The target is a DUF3024 domain-containing protein from Bacillota: MVLNELIRRRVEKLLGDYCENRIPMHVRNKIKLGYGIRGNSVTLFEERKSYQGEEWIKTNIAQFRYNQDDNKWSLYWWRHTGRWYRYEDVKPNSNFEVLLEEVEKDPLCIFWG

We start from this 71-residue minibinder: MKLSFEELERLREALKILRKIRDALIASEDVDDEALDIVHDISGRIKYIFEKAFDDDPDMFEEYRRRRRRQ

Backbone model:
Amino acid sequence: MVLNELIRRRVEKLLGDYCENRIPMHVRNKIKLGYGIRGNSVTLFEERKSYQGEEWIKTNIAQFRYNQDDNKWSLYWWRHTGRWYRYEDVKPNSNFEVLLEEVEKDPLCIFWG
Amino acid sequence: MKLSFEELERLREALKILRKIRDALIASEDVDDEALDIVHDISGRIKYIFEKAFDDDPDMFEEYRRRRRRQ
């Protein structure tokens, strides 16, 4: 299953702007936000360069999964177990921005913490 | 491990404070890489405790989420 082209373009615009605006330009050689789209899943992640090492460390932040049957997005969060877990405080929603706003607000401190 | 609502709230508040410190370090023109790594490490360790509490007491965590949502 892959995203419809209109949906994909909207997601790319929203996440591209989000990633660009959240990280100041002067630190992007050390910290950057990225996203990947694979099938119906969109993954937001952060990469940073450790002080003592030269390798980039990737931290998964959020995953948005599109269900074509009801045209709604579901939000998932990453846990230290190495698994994605459904974020229950926001129900599936057709408006991707609603879920992205929840990630930015992060009221439980589980996305960005 | 079983934590009360108040203990879970203290962990979340600590994470919020550390996020503000991280934001201030990143906003600095002369970013201190060592300080940033330390803040990141501490945040990760606290978040681990927070997540383990979810695993150890799902009922309390469900109640925690419900009460947080109503505030």

The binder has three helices. Helix 1 reaches target V27 and C109, helix 2 runs from target K30 and Y51 across to W77, R79 and H80, and helix 3 meets target E88, D89 and L108. All structures and binding outcomes here are computed rather than measured. Each variant is built on, and compared with, the best design so far, which we call the template.

## Variant 1

We begin on helix 2 with K52M/D55E, and predicted binding is reduced. Methionine settles against target H80, and glutamate keeps the salt bridge to target R79. Farther away, binder H40 loses a hydrogen bond to target R48, but the local contacts offer no clear explanation.

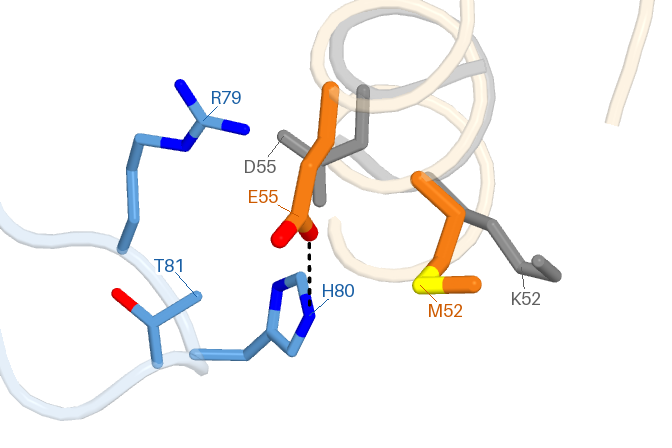
K52M/D55E beside target R79, H80 and T81, with old side chains gray, new ones orange and target residues blue. These views use one predicted model apiece and draw its polar contacts as dashes; the text follows the consensus of the predictions, so the two can differ.

## Variant 2

K16E/E51D ranks better and becomes the template. On helix 1, position 16 lets go of target C109. On helix 2, the shorter aspartate keeps its contacts with target W77, R79 and H80 and takes over the R79 salt bridge from binder D55. That pairing may help, though we cannot separate the two mutations.

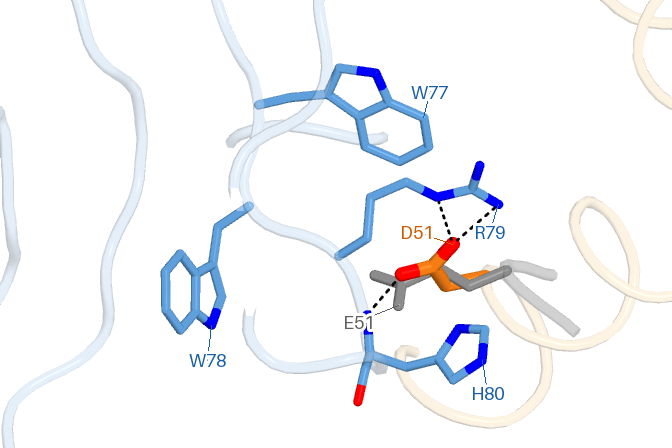
E51D with target W77, R79 and H80.

## Variant 3

With L36Y/R65Y, predicted binding is greatly reduced. On helix 3, position 65 gives up salt bridges to target E88 and D89. On helix 2, the new tyrosine hydrogen-bonds to target E46, which loses its salt bridge with binder R22. The bulky ring may be disrupting that polar network.

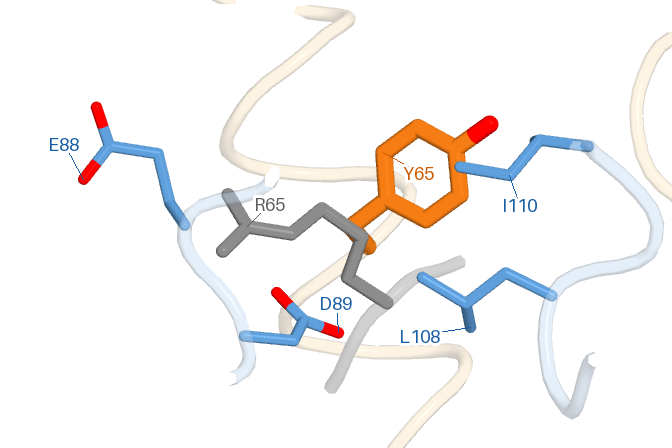
R65Y near target E88, D89 and L108.

## Variant 4

Y48R/F50L, both on helix 2, leaves predicted binding essentially unchanged, so the template stays. Arginine rests against target H80 as tyrosine did, while leucine only grazes target C109. Neither aromatic ring appears essential.

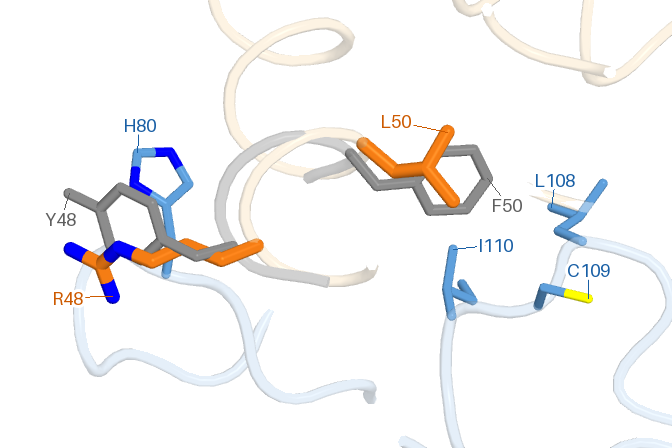
Y48R/F50L with target H80, C109 and I110.

## Variant 5

Next comes R19V/E34W, which ranks worse. On helix 1, the short valine cannot replace arginine's hydrogen bond to the backbone of target W112. On helix 2, tryptophan maintains the contact with target Y51. The lost bond is a plausible cause.

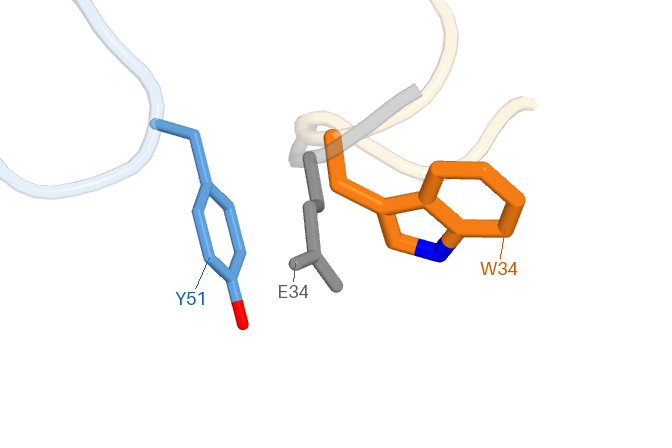
E34W beside target Y51.

## Variant 6

D51V/R65K ranks far worse. Valine still touches target W77 and R79, but loses aspartate's salt bridge and the hydrogen bonds with target R79 and H80. Lysine pairs with target E88 but no longer D89. A nonpolar residue at 51 seems poorly suited, although both mutations remove polar contacts.

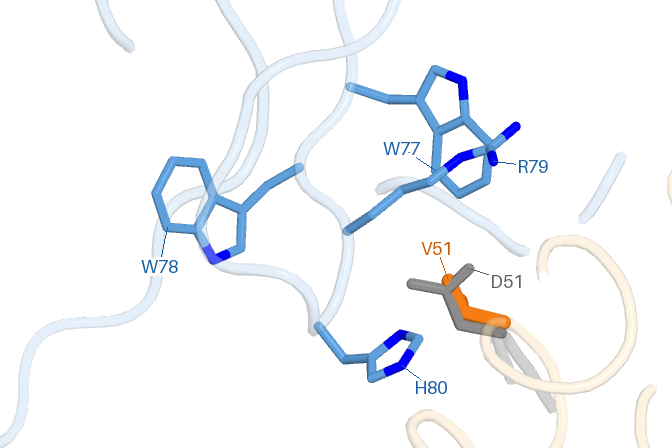
D51V with target W77, R79 and H80.

## Variant 7

F50L/Y64S reduces predicted binding. On helix 3, serine loses tyrosine's hydrogen bond to the backbone of target L108, along with most of its packing. Leucine again draws back from target C109, but it was tolerated in variant 4, so Y64S is the likelier cause.

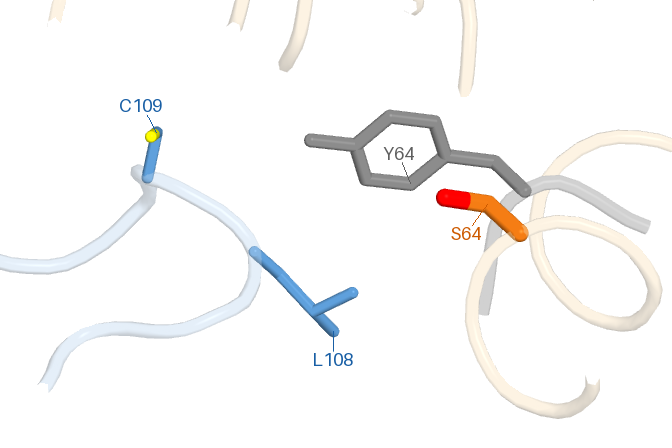
Y64S near target L108 and C109.

## Variant 8

For V31E/R69Y, predicted binding is reduced. Position 31, in a loop, stays at the fringe of the interface. On helix 3, tyrosine gains packing and hydrogen bonds to target Y87 and E102, but forfeits the salt bridge to target D89. Binder Y64 also loses its hydrogen bond, and these losses may outweigh the gains.

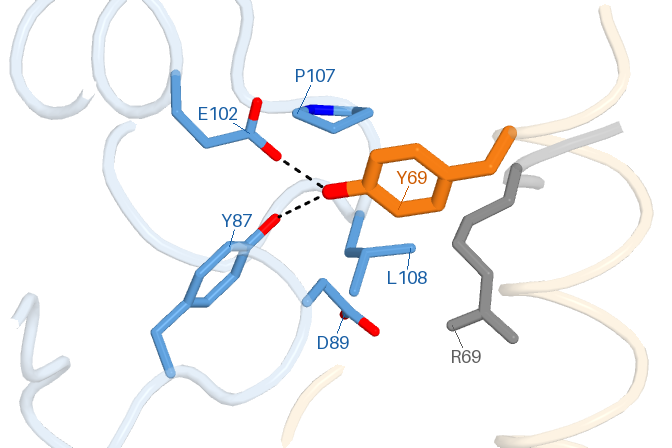
R69Y among target Y87, D89, E102 and L108.

## Variant 9

V31A/R65A ranks about level with the template, which we keep. Position 31 has little contact to lose, but alanine at 65 removes the salt bridges to target E88 and D89. They seem dispensable, which points toward L36Y and D51V as the causes of the earlier large losses.

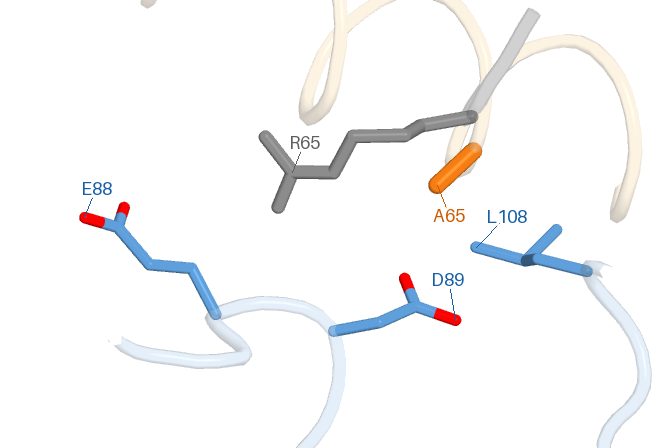
R65A with target E88, D89 and L108.

## Variant 10

Now R12M/R68Q, which ranks worse. On helix 1, methionine preserves the contact with target C109. On helix 3, glutamine still lies against target L108 but lacks the hydrogen bond to the backbone of target P107, perhaps because it is too short.

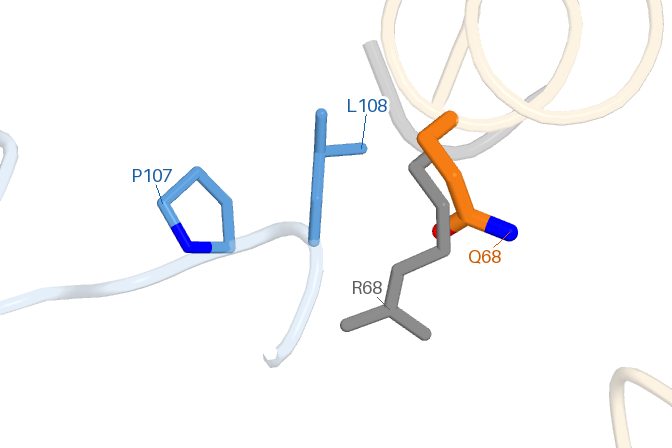
R68Q beside target P107 and L108.

## Variant 11

Y48N/R68M also reduces predicted binding. The small asparagine nearly loses touch with target H80. Methionine keeps the packing against target L108, but its side chain cannot donate a hydrogen bond to target P107. Either loss could matter.

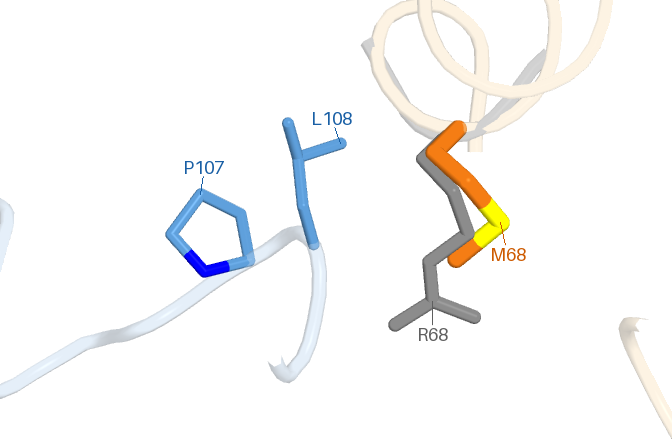
R68M beside target P107 and L108.

## Variant 12

With D37E/F61Y, the design ranks worse. Glutamate on helix 2 retains the salt bridge to target R48 and adds a hydrogen bond to the backbone of target Y51. Tyrosine on helix 3 stays against target W77. These contacts don't explain the drop, though elsewhere binder K47 loses a hydrogen bond to target F111.

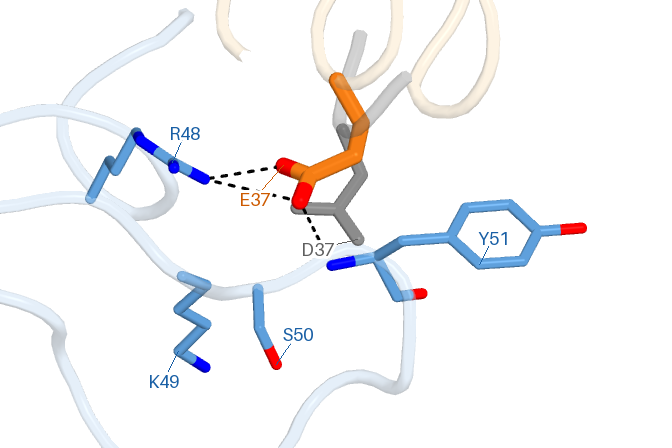
D37E with target R48, S50 and Y51.

## Variant 13

D51N/R68K reduces predicted binding. Asparagine is close to aspartate in shape but uncharged, and keeps only the packing against target H80. Lysine preserves the charge at 68 yet misses the hydrogen bond to target P107. Charge may matter at 51, and arginine's reach and geometry at 68.

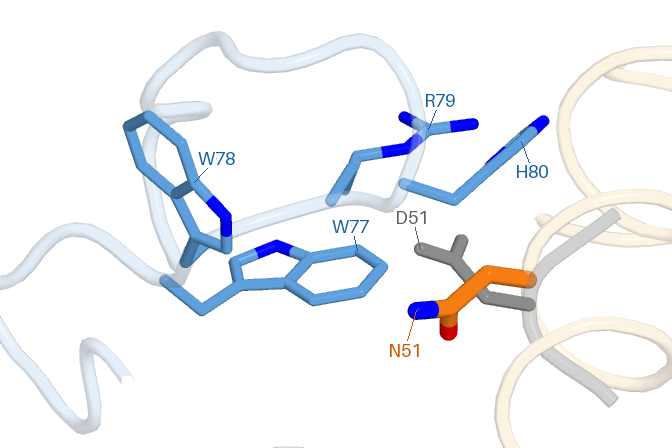
D51N with target W77, R79 and H80.

## Variant 14

With D51W/F61G, predicted binding is sharply reduced. Tryptophan lies against target W77 and I110, abandoning the polar links to target R79 and H80. Glycine removes the ring that touched target W77, and may also loosen helix 3.

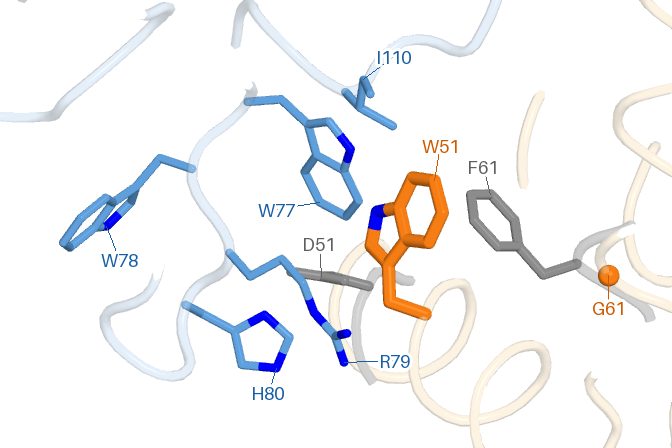
D51W/F61G among target W77, R79, H80 and I110.

## Variant 15

E34R/F54I, both on helix 2, improves predicted binding and becomes our template. Arginine contacts target Y51, as glutamate did. Isoleucine nestles against target W77 and R79, whereas phenylalanine made only glancing contact with the target. The compact, branched side chain may fit better, though its effect is not isolated.

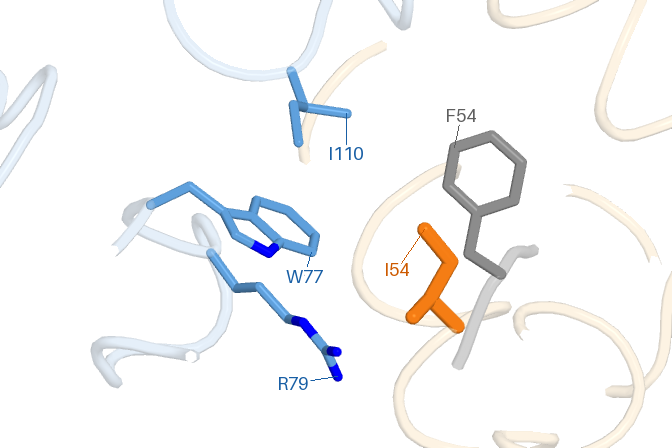
F54I with target W77, R79 and I110.

## Variant 16

I54F/F61Y ranks worse. Restoring phenylalanine gives up the close packing of position 54 against target W77 and R79, while tyrosine at 61 keeps its W77 contact. This fits a preference for isoleucine, but F61Y was also in variant 12 and could contribute.

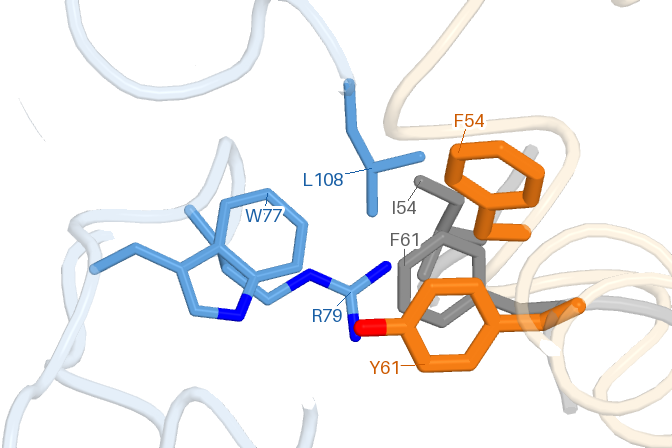
I54F/F61Y near target W77, R79 and L108.

## Variant 17

With A27H/D33G, predicted binding is about unchanged, and the template stands. Histidine at the end of helix 1 gains contact with target P24, while glycine on helix 2 loses the salt bridge to target K30. The effects may cancel, or both may be small.

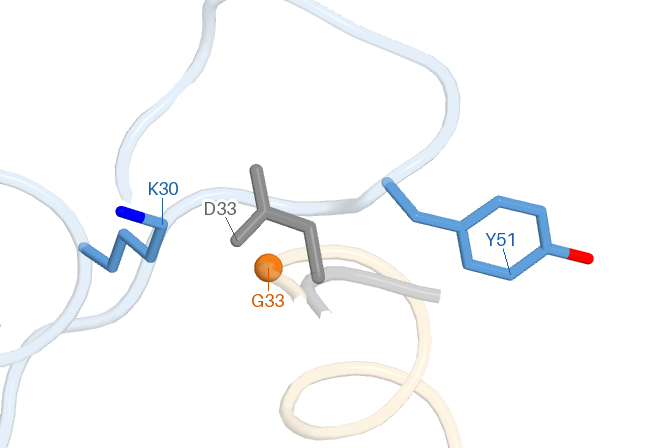
D33G near target K30 and Y51.

The best design carries K16E/E34R/E51D/F54I. It ranks far better than the start, and its interface is predicted with confidence.

Here is its sequence: MKLSFEELERLREALEILRKIRDALIASEDVDDRALDIVHDISGRIKYIFDKAIDDDPDMFEEYRRRRRRQ

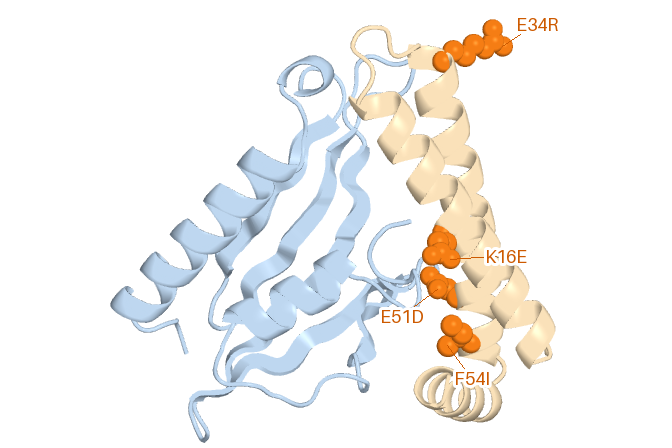
The final complex, with the target pale blue, the binder pale orange and the mutated side chains as orange spheres.

So what does this target want? Since the mutations came in pairs, preferences at single positions remain inferences. Against target W77, R79 and H80, the predictions favor a short acid at binder position 51 and a branched hydrophobic residue at 54, with phenylalanine kept at 61. Around target P107 and L108, they favor binder R68 and Y64, side chains that both pack and can reach the backbone with a hydrogen bond. They also favor keeping binder R19, D37 and R69 opposite the complementary charges of target D106, R48 and D89, and they accommodate binder R34 against target Y51.

Binder positions 33, 50 and 65 appear more forgiving. The predictions argue against uncharged or bulky residues at 51, tyrosine at 36 or 61, and shorter side chains at 19, 64 or 68.